A nanobody against RNA polymerase subunit Rpo7

A tyrosine stands on a strand at the very start of the target chain, with a broad ring for nonpolar contact and a hydroxyl for hydrogen bonding. It belongs to Rpo7, a subunit of DNA-directed RNA polymerase from archaea of the Stenosarchaea group. The binder is a nanobody of 118 residues, numbered sequentially rather than by an antibody scheme.

Target: MYKRVRLTDTVEVPPKHLADVSNERVKALLQDKLEGRMDEDVGSVVSVIDVHDIGEGAVLPNRPGVYYEAEFDALTYDPDMQEVIDGTVVETVEFGAFVGIGPVDGLLHVSQITDEYLTFDGANQQLASSDSDKTLGVDDAVRARIVTKSIDERNPRDSKIGLTAKQPGLGKHEWLESEQRRREQQGESVEEAN

Starting nanobody: EVQLVESGGGLVQPGGSLRLSCTASGMLSNVRAMGWYRQAPGNQRELAATITSLGYLDYADSVKGRFTISRDKNTVYLQMNSLKPEDTAVYYCHLLRRSRNGRFINYWGQGTQVTVSS

A model of the two together, with the target as the first chain:
Amino acid sequence: MYKRVRLTDTVEVPPKHLADVSNERVKALLQDKLEGRMDEDVGSVVSVIDVHDIGEGAVLPNRPGVYYEAEFDALTYDPDMQEVIDGTVVETVEFGAFVGIGPVDGLLHVSQITDEYLTFDGANQQLASSDSDKTLGVDDAVRARIVTKSIDERNPRDSKIGLTAKQPGLGKHEWLESEQRRREQQGESVEEAN
Amino acid sequence: EVQLVESGGGLVQPGGSLRLSCTASGMLSNVRAMGWYRQAPGNQRELAATITSLGYLDYADSVKGRFTISRDKNTVYLQMNSLKPEDTAVYYCHLLRRSRNGRFINYWGQGTQVTVSS
């Protein structure tokens, strides 16, 4: 879920910039610190928007710069466990596909894509079934469920989100449309996952 | 890299309308958001509107109900209605992209002037 939130955080202004501590400089430092990080409380910081207030500077022992507390707006995204989302494949690898789900990527492991056996075709940058003409490649649209979320506190940009498309109503959009047509020809309706 | 080309700025009377457009080119994989920021003389650059890759819309309170952001592929538009003198600013196109190593990269256009005066 995307949210616009008001946050406070600190940044170190290096000595070369201490004569010009402006909202724009503090915003750039906050962007470098926060954008792309996933935090347990606020989720992923997508964008640092506006800096509203900059506190007084503080000098810390053994640090060359001055620390400022800033109040600012941020756009955040916090993925919910078990949420069904529509995403786009951004990269395929031998063990699966990375799927863009808003500002972050989830991993759709090769075993979680479909019931068929898939192999990686590096020449075409896609995963392909040996049992049918199904493929999954970059820019393909998929419907998936968030099934794991692991925050890496040491390296927040390395946090992991696990996906599955191996449930009723999930999968590549193309496959879902084909299944719907096949069921209508047989007098059945395809039920979507809730 | 990414290049952003804005157009649609100009001089308009209060109550008038303008439509800004911005076309992105270059390395456009993993675009996470596109939008518009503005900077009036003597002020800091501030958000006007943004649209995310999942279609979430965020507007500054000062433009809600008057401005509408939309996106068609690699082009973002800002329809500005009921323009006021306080909307006078340089409007900058913004693009947020995620690199393969997880870094977020902010790109800016050169800006287009919007002037609202009688």

The structures here are models, so every effect on binding is a prediction and not a measurement. The starting nanobody has no reliably modeled position on the target. Each variant makes one mutation in the best design so far and is compared with that design.

Mutating phenylalanine 104 to isoleucine, in the nanobody's CDR3, is predicted to boost binding. The complex now takes a definite shape, with Ile104 lying against target Glu35 and Gly36. A compact, branched side chain may fit this spot more easily than a ring. The isoleucine is carried forward.

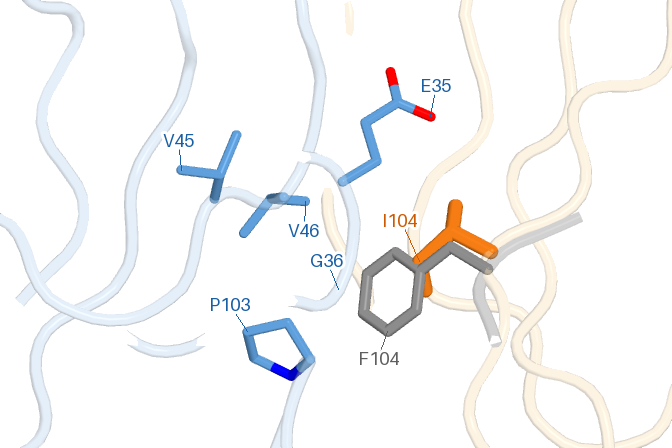
Phenylalanine 104 (gray) to isoleucine (orange), with target Glu35, Gly36 and Pro103 in blue. Dashes in these pictures mark polar contacts in a single prediction; only those that persist from model to model count as bonds in the text.

Arginine 98 to threonine, also in CDR3, is predicted to be strongly deleterious. The arginine forms a salt bridge with target Asp105, and with threonine the model finds no dependable arrangement. A short, uncharged side chain probably cannot reach this target loop.

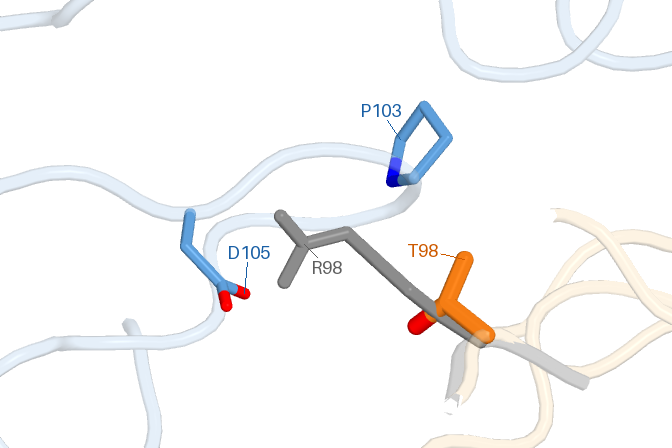
Arginine 98 to threonine, overlaid on the earlier pose, with target Pro103 and Asp105.

Changing arginine 98 to lysine is predicted to be beneficial. Lysine keeps the salt bridge to target Asp105, and the nanobody's Leu54 gains a contact with target Pro103. Length and charge are preserved, and the slimmer tip may let the surfaces settle together. Lys98 joins Ile104 in the best design so far.

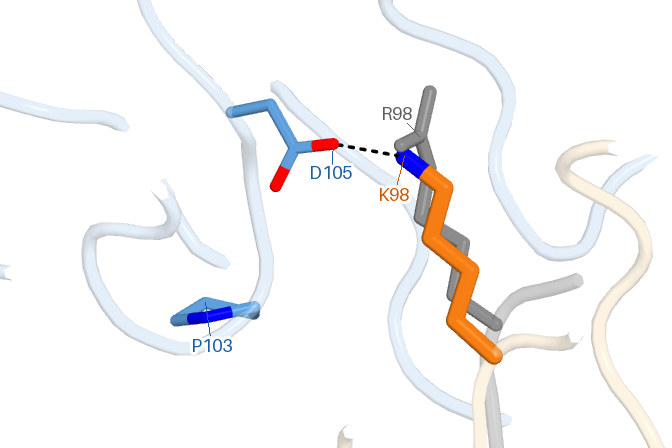
Arginine 98 to lysine, with target Pro103 and Asp105.

Returning isoleucine 104 to phenylalanine is predicted to diminish binding sharply. The isoleucine's fit against target Glu35 and Gly36 gives way to an uncertain complex. Lys98 evidently does not make up for the ring, so isoleucine stays.

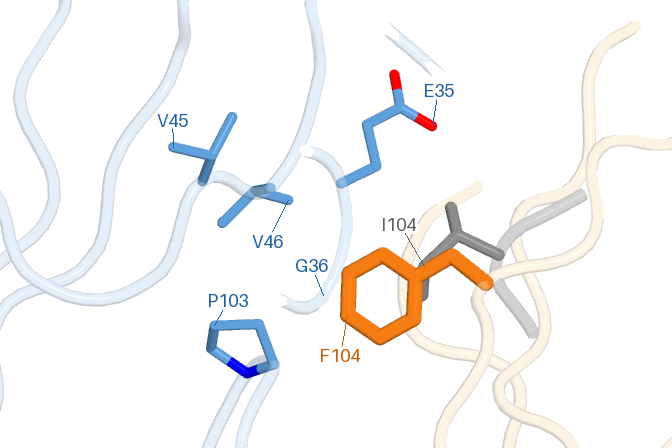
Isoleucine 104 to phenylalanine, with target Glu35, Gly36 and Pro103.

In CDR2, aspartate 58 to leucine is predicted to be highly deleterious. The aspartate rests against target Arg4 and pairs with its charge. Leucine cannot form that salt bridge, and the nanobody's placement becomes unreliable, suggesting that this particular design leans on the pairing.

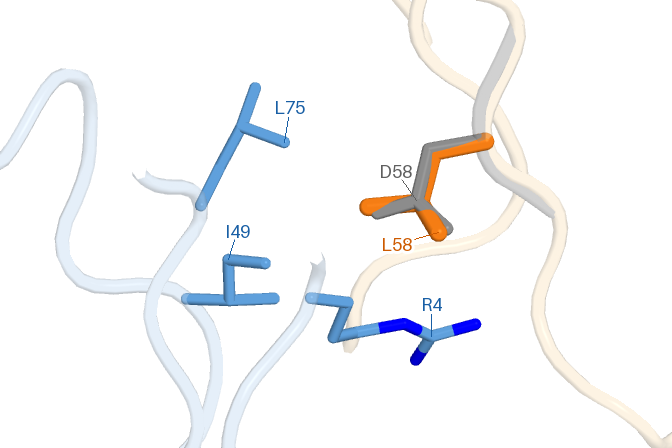
Aspartate 58 to leucine, overlaid on the earlier pose, with target Arg4, Ile49 and Leu75.

A large drop in binding is predicted for threonine 52 to leucine. This CDR2 threonine both touches target Tyr2 and hydrogen bonds to it, whereas the leucine variant has no settled position. Leucine removes the hydroxyl and adds bulk, and either could be responsible.

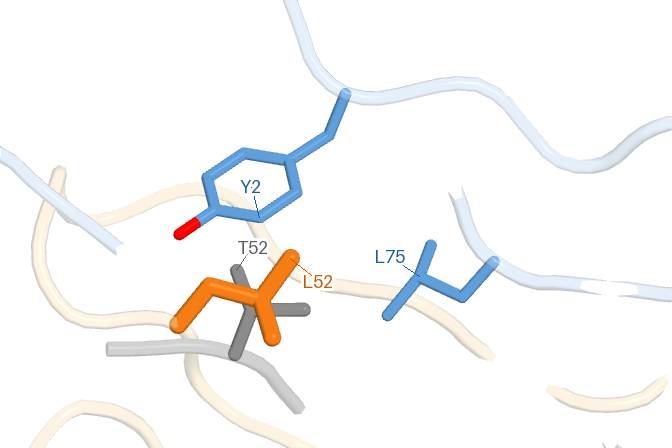
Threonine 52 to leucine, with target Tyr2 and Leu75.

Next door, serine 53 to histidine is predicted to diminish binding greatly. The serine only grazes target Tyr2, Gly102 and Pro103, yet with histidine the complex is no longer well defined. There may be too little room for a ring between the tyrosine and the loop.

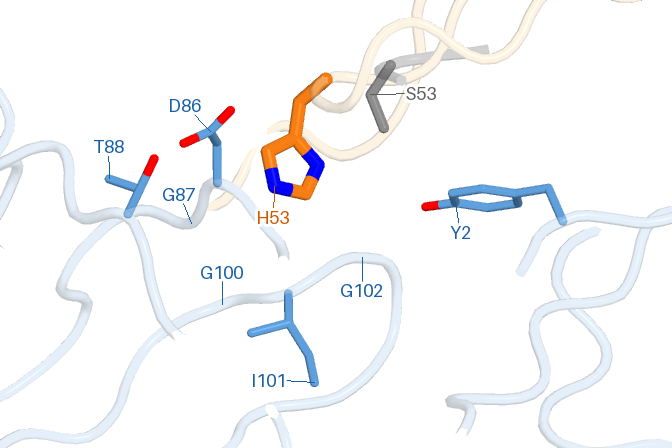
Serine 53 to histidine, with target Tyr2, Ile101 and Gly102.

Arginine 103 to serine, in CDR3, is predicted to be severely deleterious. The arginine has no persistent partner on the target, but the model cannot place the serine variant with confidence. The contacts do not explain this result.

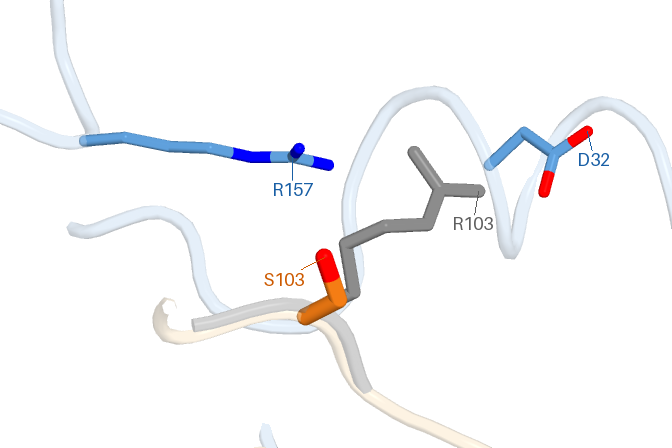
Arginine 103 to serine, overlaid on the earlier pose, with target Asp32 and Arg157.

Replacing tyrosine 56 with aspartate in CDR2 is predicted to diminish binding steeply. The nanobody's ring lies against target Tyr2 and Leu75, and without it no clear binding geometry emerges. A small, charged side chain is probably a poor cover for this largely nonpolar patch.

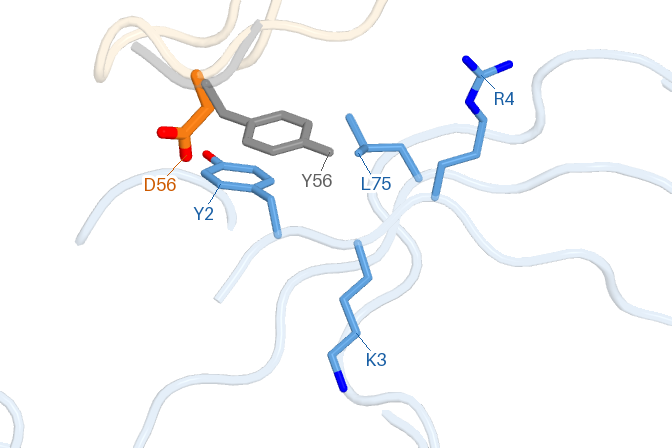
Tyrosine 56 to aspartate, overlaid on the earlier pose, with target Tyr2, Arg4 and Leu75.

Lysine 98 to histidine is predicted to be very deleterious. The lysine pairs with target Asp105, while histidine leaves the complex unresolved. Histidine is shorter and mostly uncharged at neutral pH, so, like threonine, it points to a need for reach and positive charge.

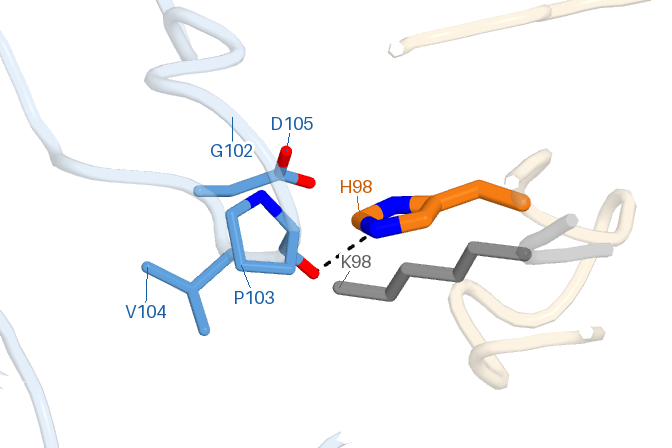
Lysine 98 to histidine, with target Pro103, Val104 and Asp105.

With aspartate 58 to tyrosine, binding is predicted to diminish drastically. The salt bridge to target Arg4 is forfeited, and the docking becomes uncertain. An aromatic ring can stack on an arginine, but here it apparently cannot stand in for the carboxylate.

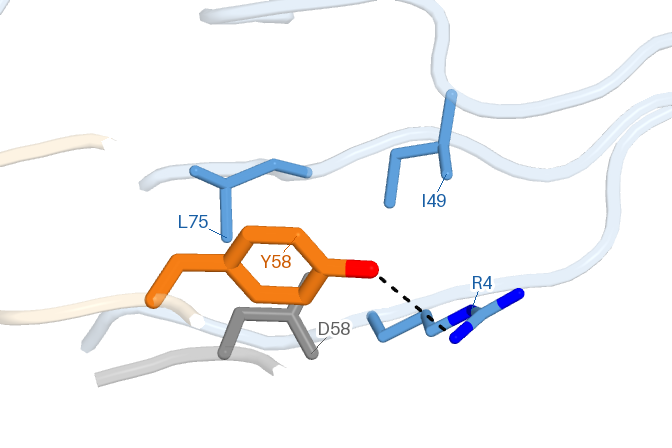
Aspartate 58 to tyrosine, with target Arg4, Ile49 and Leu75.

Asparagine 106 to arginine, in CDR3, is predicted to be strongly deleterious. The asparagine hydrogen bonds to target Glu35, and the arginine variant has no trustworthy orientation. Although its charge complements glutamate, arginine may be too long for a gap that a short amide already spans.

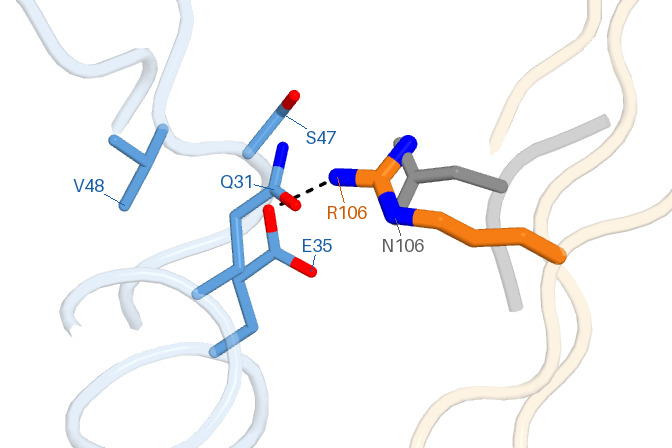
Asparagine 106 to arginine, with target Gln31, Glu35 and Ser47.

Mutating arginine 103 to leucine is predicted to diminish binding markedly. As with serine, a residue without a lasting target contact is replaced and the complex loses definition. The arginine may influence the shape or overall charge of CDR3, but the contacts offer no answer.

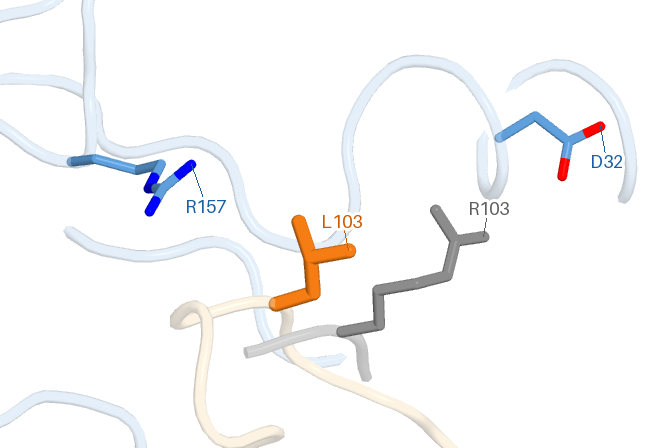
Arginine 103 to leucine, with target Asp32 and Arg157.

Leucine 54 to aspartate, in CDR2, is predicted to be neutral. Leucine touches target Tyr2, Tyr77, Gly102 and Pro103; aspartate keeps Tyr2 and Gly102 and adds a hydrogen bond to the former. The nanobody's Ser53 gains a hydrogen bond to the Gly102 backbone as its Arg32 loses one, and its Asn30 meets target Val90. Gains and losses seem to cancel, and leucine is retained.

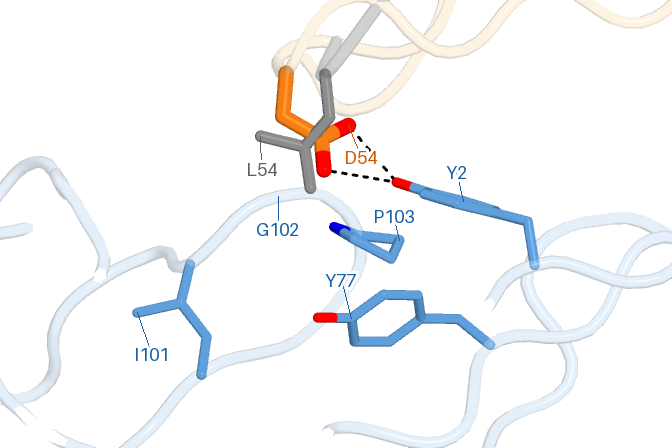
Leucine 54 to aspartate, with target Tyr2, Tyr77, Gly102 and Pro103.

In CDR1, arginine 32 to glutamine is predicted to boost binding. Arginine lies against target Gly102 and Pro103, hydrogen bonds to both backbones and forms a salt bridge with Asp105. Glutamine keeps only the Gly102 hydrogen bond, and the nanobody's Lys98 trades its Asp105 salt bridge for a hydrogen bond to the Pro103 backbone. Binder Leu54 and Ile104 also lose touch with target Pro103 and Gly36, respectively. Fewer contacts do not readily explain a gain, though relief of crowding between two positive side chains might. Gln32 enters the best design so far.

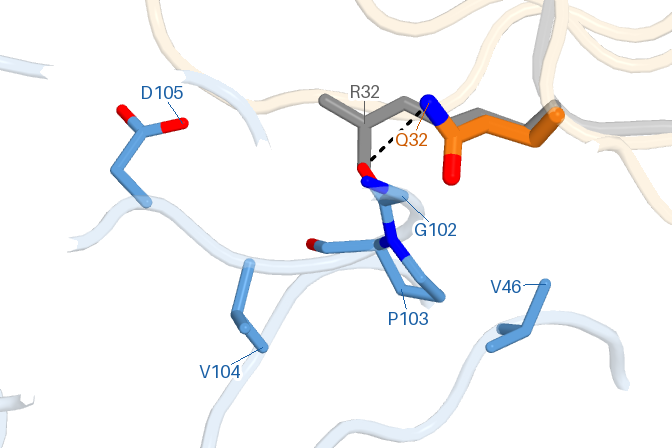
Arginine 32 to glutamine, with target Gly102, Pro103 and Asp105.

On this background, aspartate 58 to leucine is predicted to be neutral. Leucine still rests against target Arg4, although the salt bridge disappears, as does a hydrogen bond from the backbone of binder Tyr59 to that arginine. Only Gln32 distinguishes this from the earlier leucine variant, so it seems to make the interface less dependent on the charge pair. Aspartate is kept.

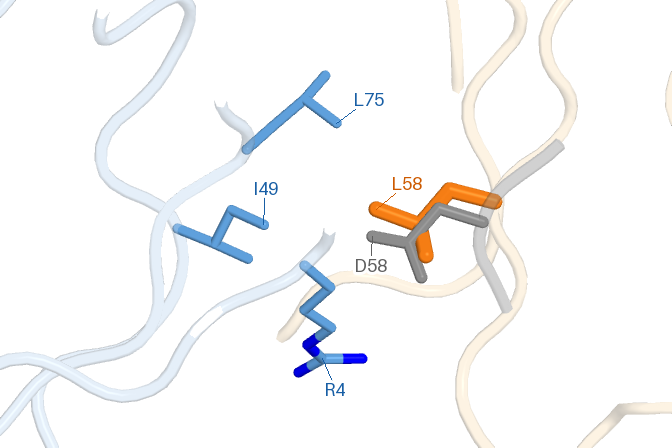
Aspartate 58 to leucine, with target Arg4, Ile49 and Leu75.

Threonine 52 to valine is predicted to be deleterious. Valine has nearly the same shape and still touches target Tyr2, but cannot hydrogen bond to it, which implicates the hydroxyl. Elsewhere, binder Gln32 and Gln44 lose their hydrogen bonds to the backbones of target Gly102 and Val51. The nanobody's Leu54 leaves target Tyr77, and its Arg103 comes near the like charge of target Arg37. Threonine stays.

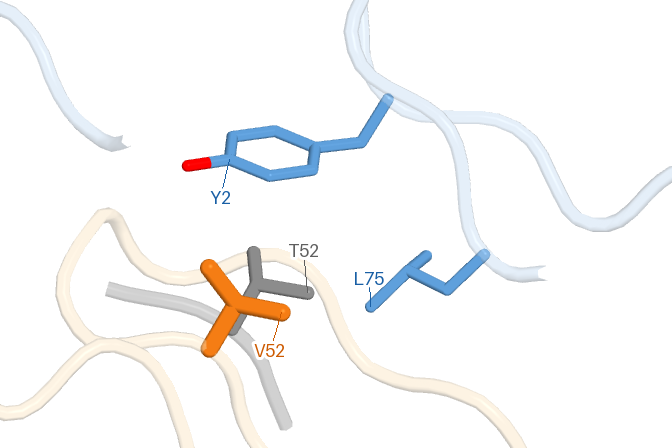
Threonine 52 to valine, with target Tyr2 and Leu75.

The best design overall carries Gln32, Lys98 and Ile104. It has a confidently modeled interface and is predicted to bind far better than the starting nanobody.

Final nanobody: EVQLVESGGGLVQPGGSLRLSCTASGMLSNVQAMGWYRQAPGNQRELAATITSLGYLDYADSVKGRFTISRDKNTVYLQMNSLKPEDTAVYYCHLLRKSRNGRIINYWGQGTQVTVSS

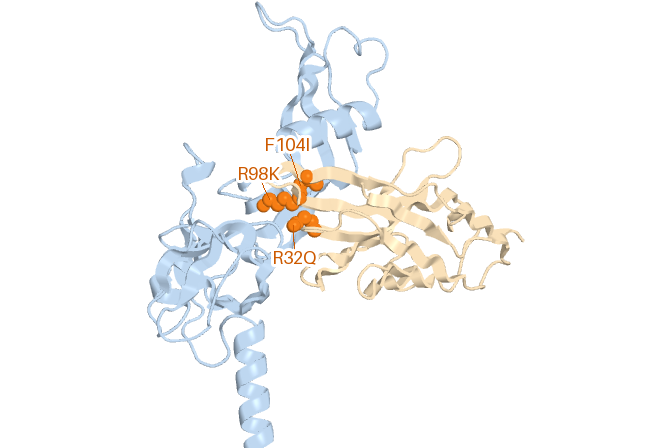
The final complex, with the target pale blue, the nanobody pale orange and the mutated side chains as orange spheres.

The predictions favor a binder that surrounds target Tyr2, with a small hydroxyl-bearing residue at 52, an aromatic ring at 56 that also covers target Leu75, and a small side chain at 53. Position 54 accepts leucine or aspartate. Opposite target Arg4, aspartate is the safer choice at 58, since leucine is tolerated only once Gln32 is present.

At the target's Gly102 and Pro103, the models prefer hydrogen bonds to the backbone, from a neutral glutamine at 32 and a long, positive lysine at 98. Target Glu35 is best met by isoleucine at 104 and asparagine at 106. The nanobody's framework contributes too, through Gln44 at target Asn23 and Val51 and through Leu47 at Ile49 and Asp50, though its Glu46 sits near the like charge of Asp50; none of these was varied.

The predictions argue against rings at 53, 58 and 104, nonpolar replacements at 52, aspartate at 56, short side chains at 98 and arginine at 106. They also favor keeping the nanobody's Arg103, even though it has no steady partner on the target.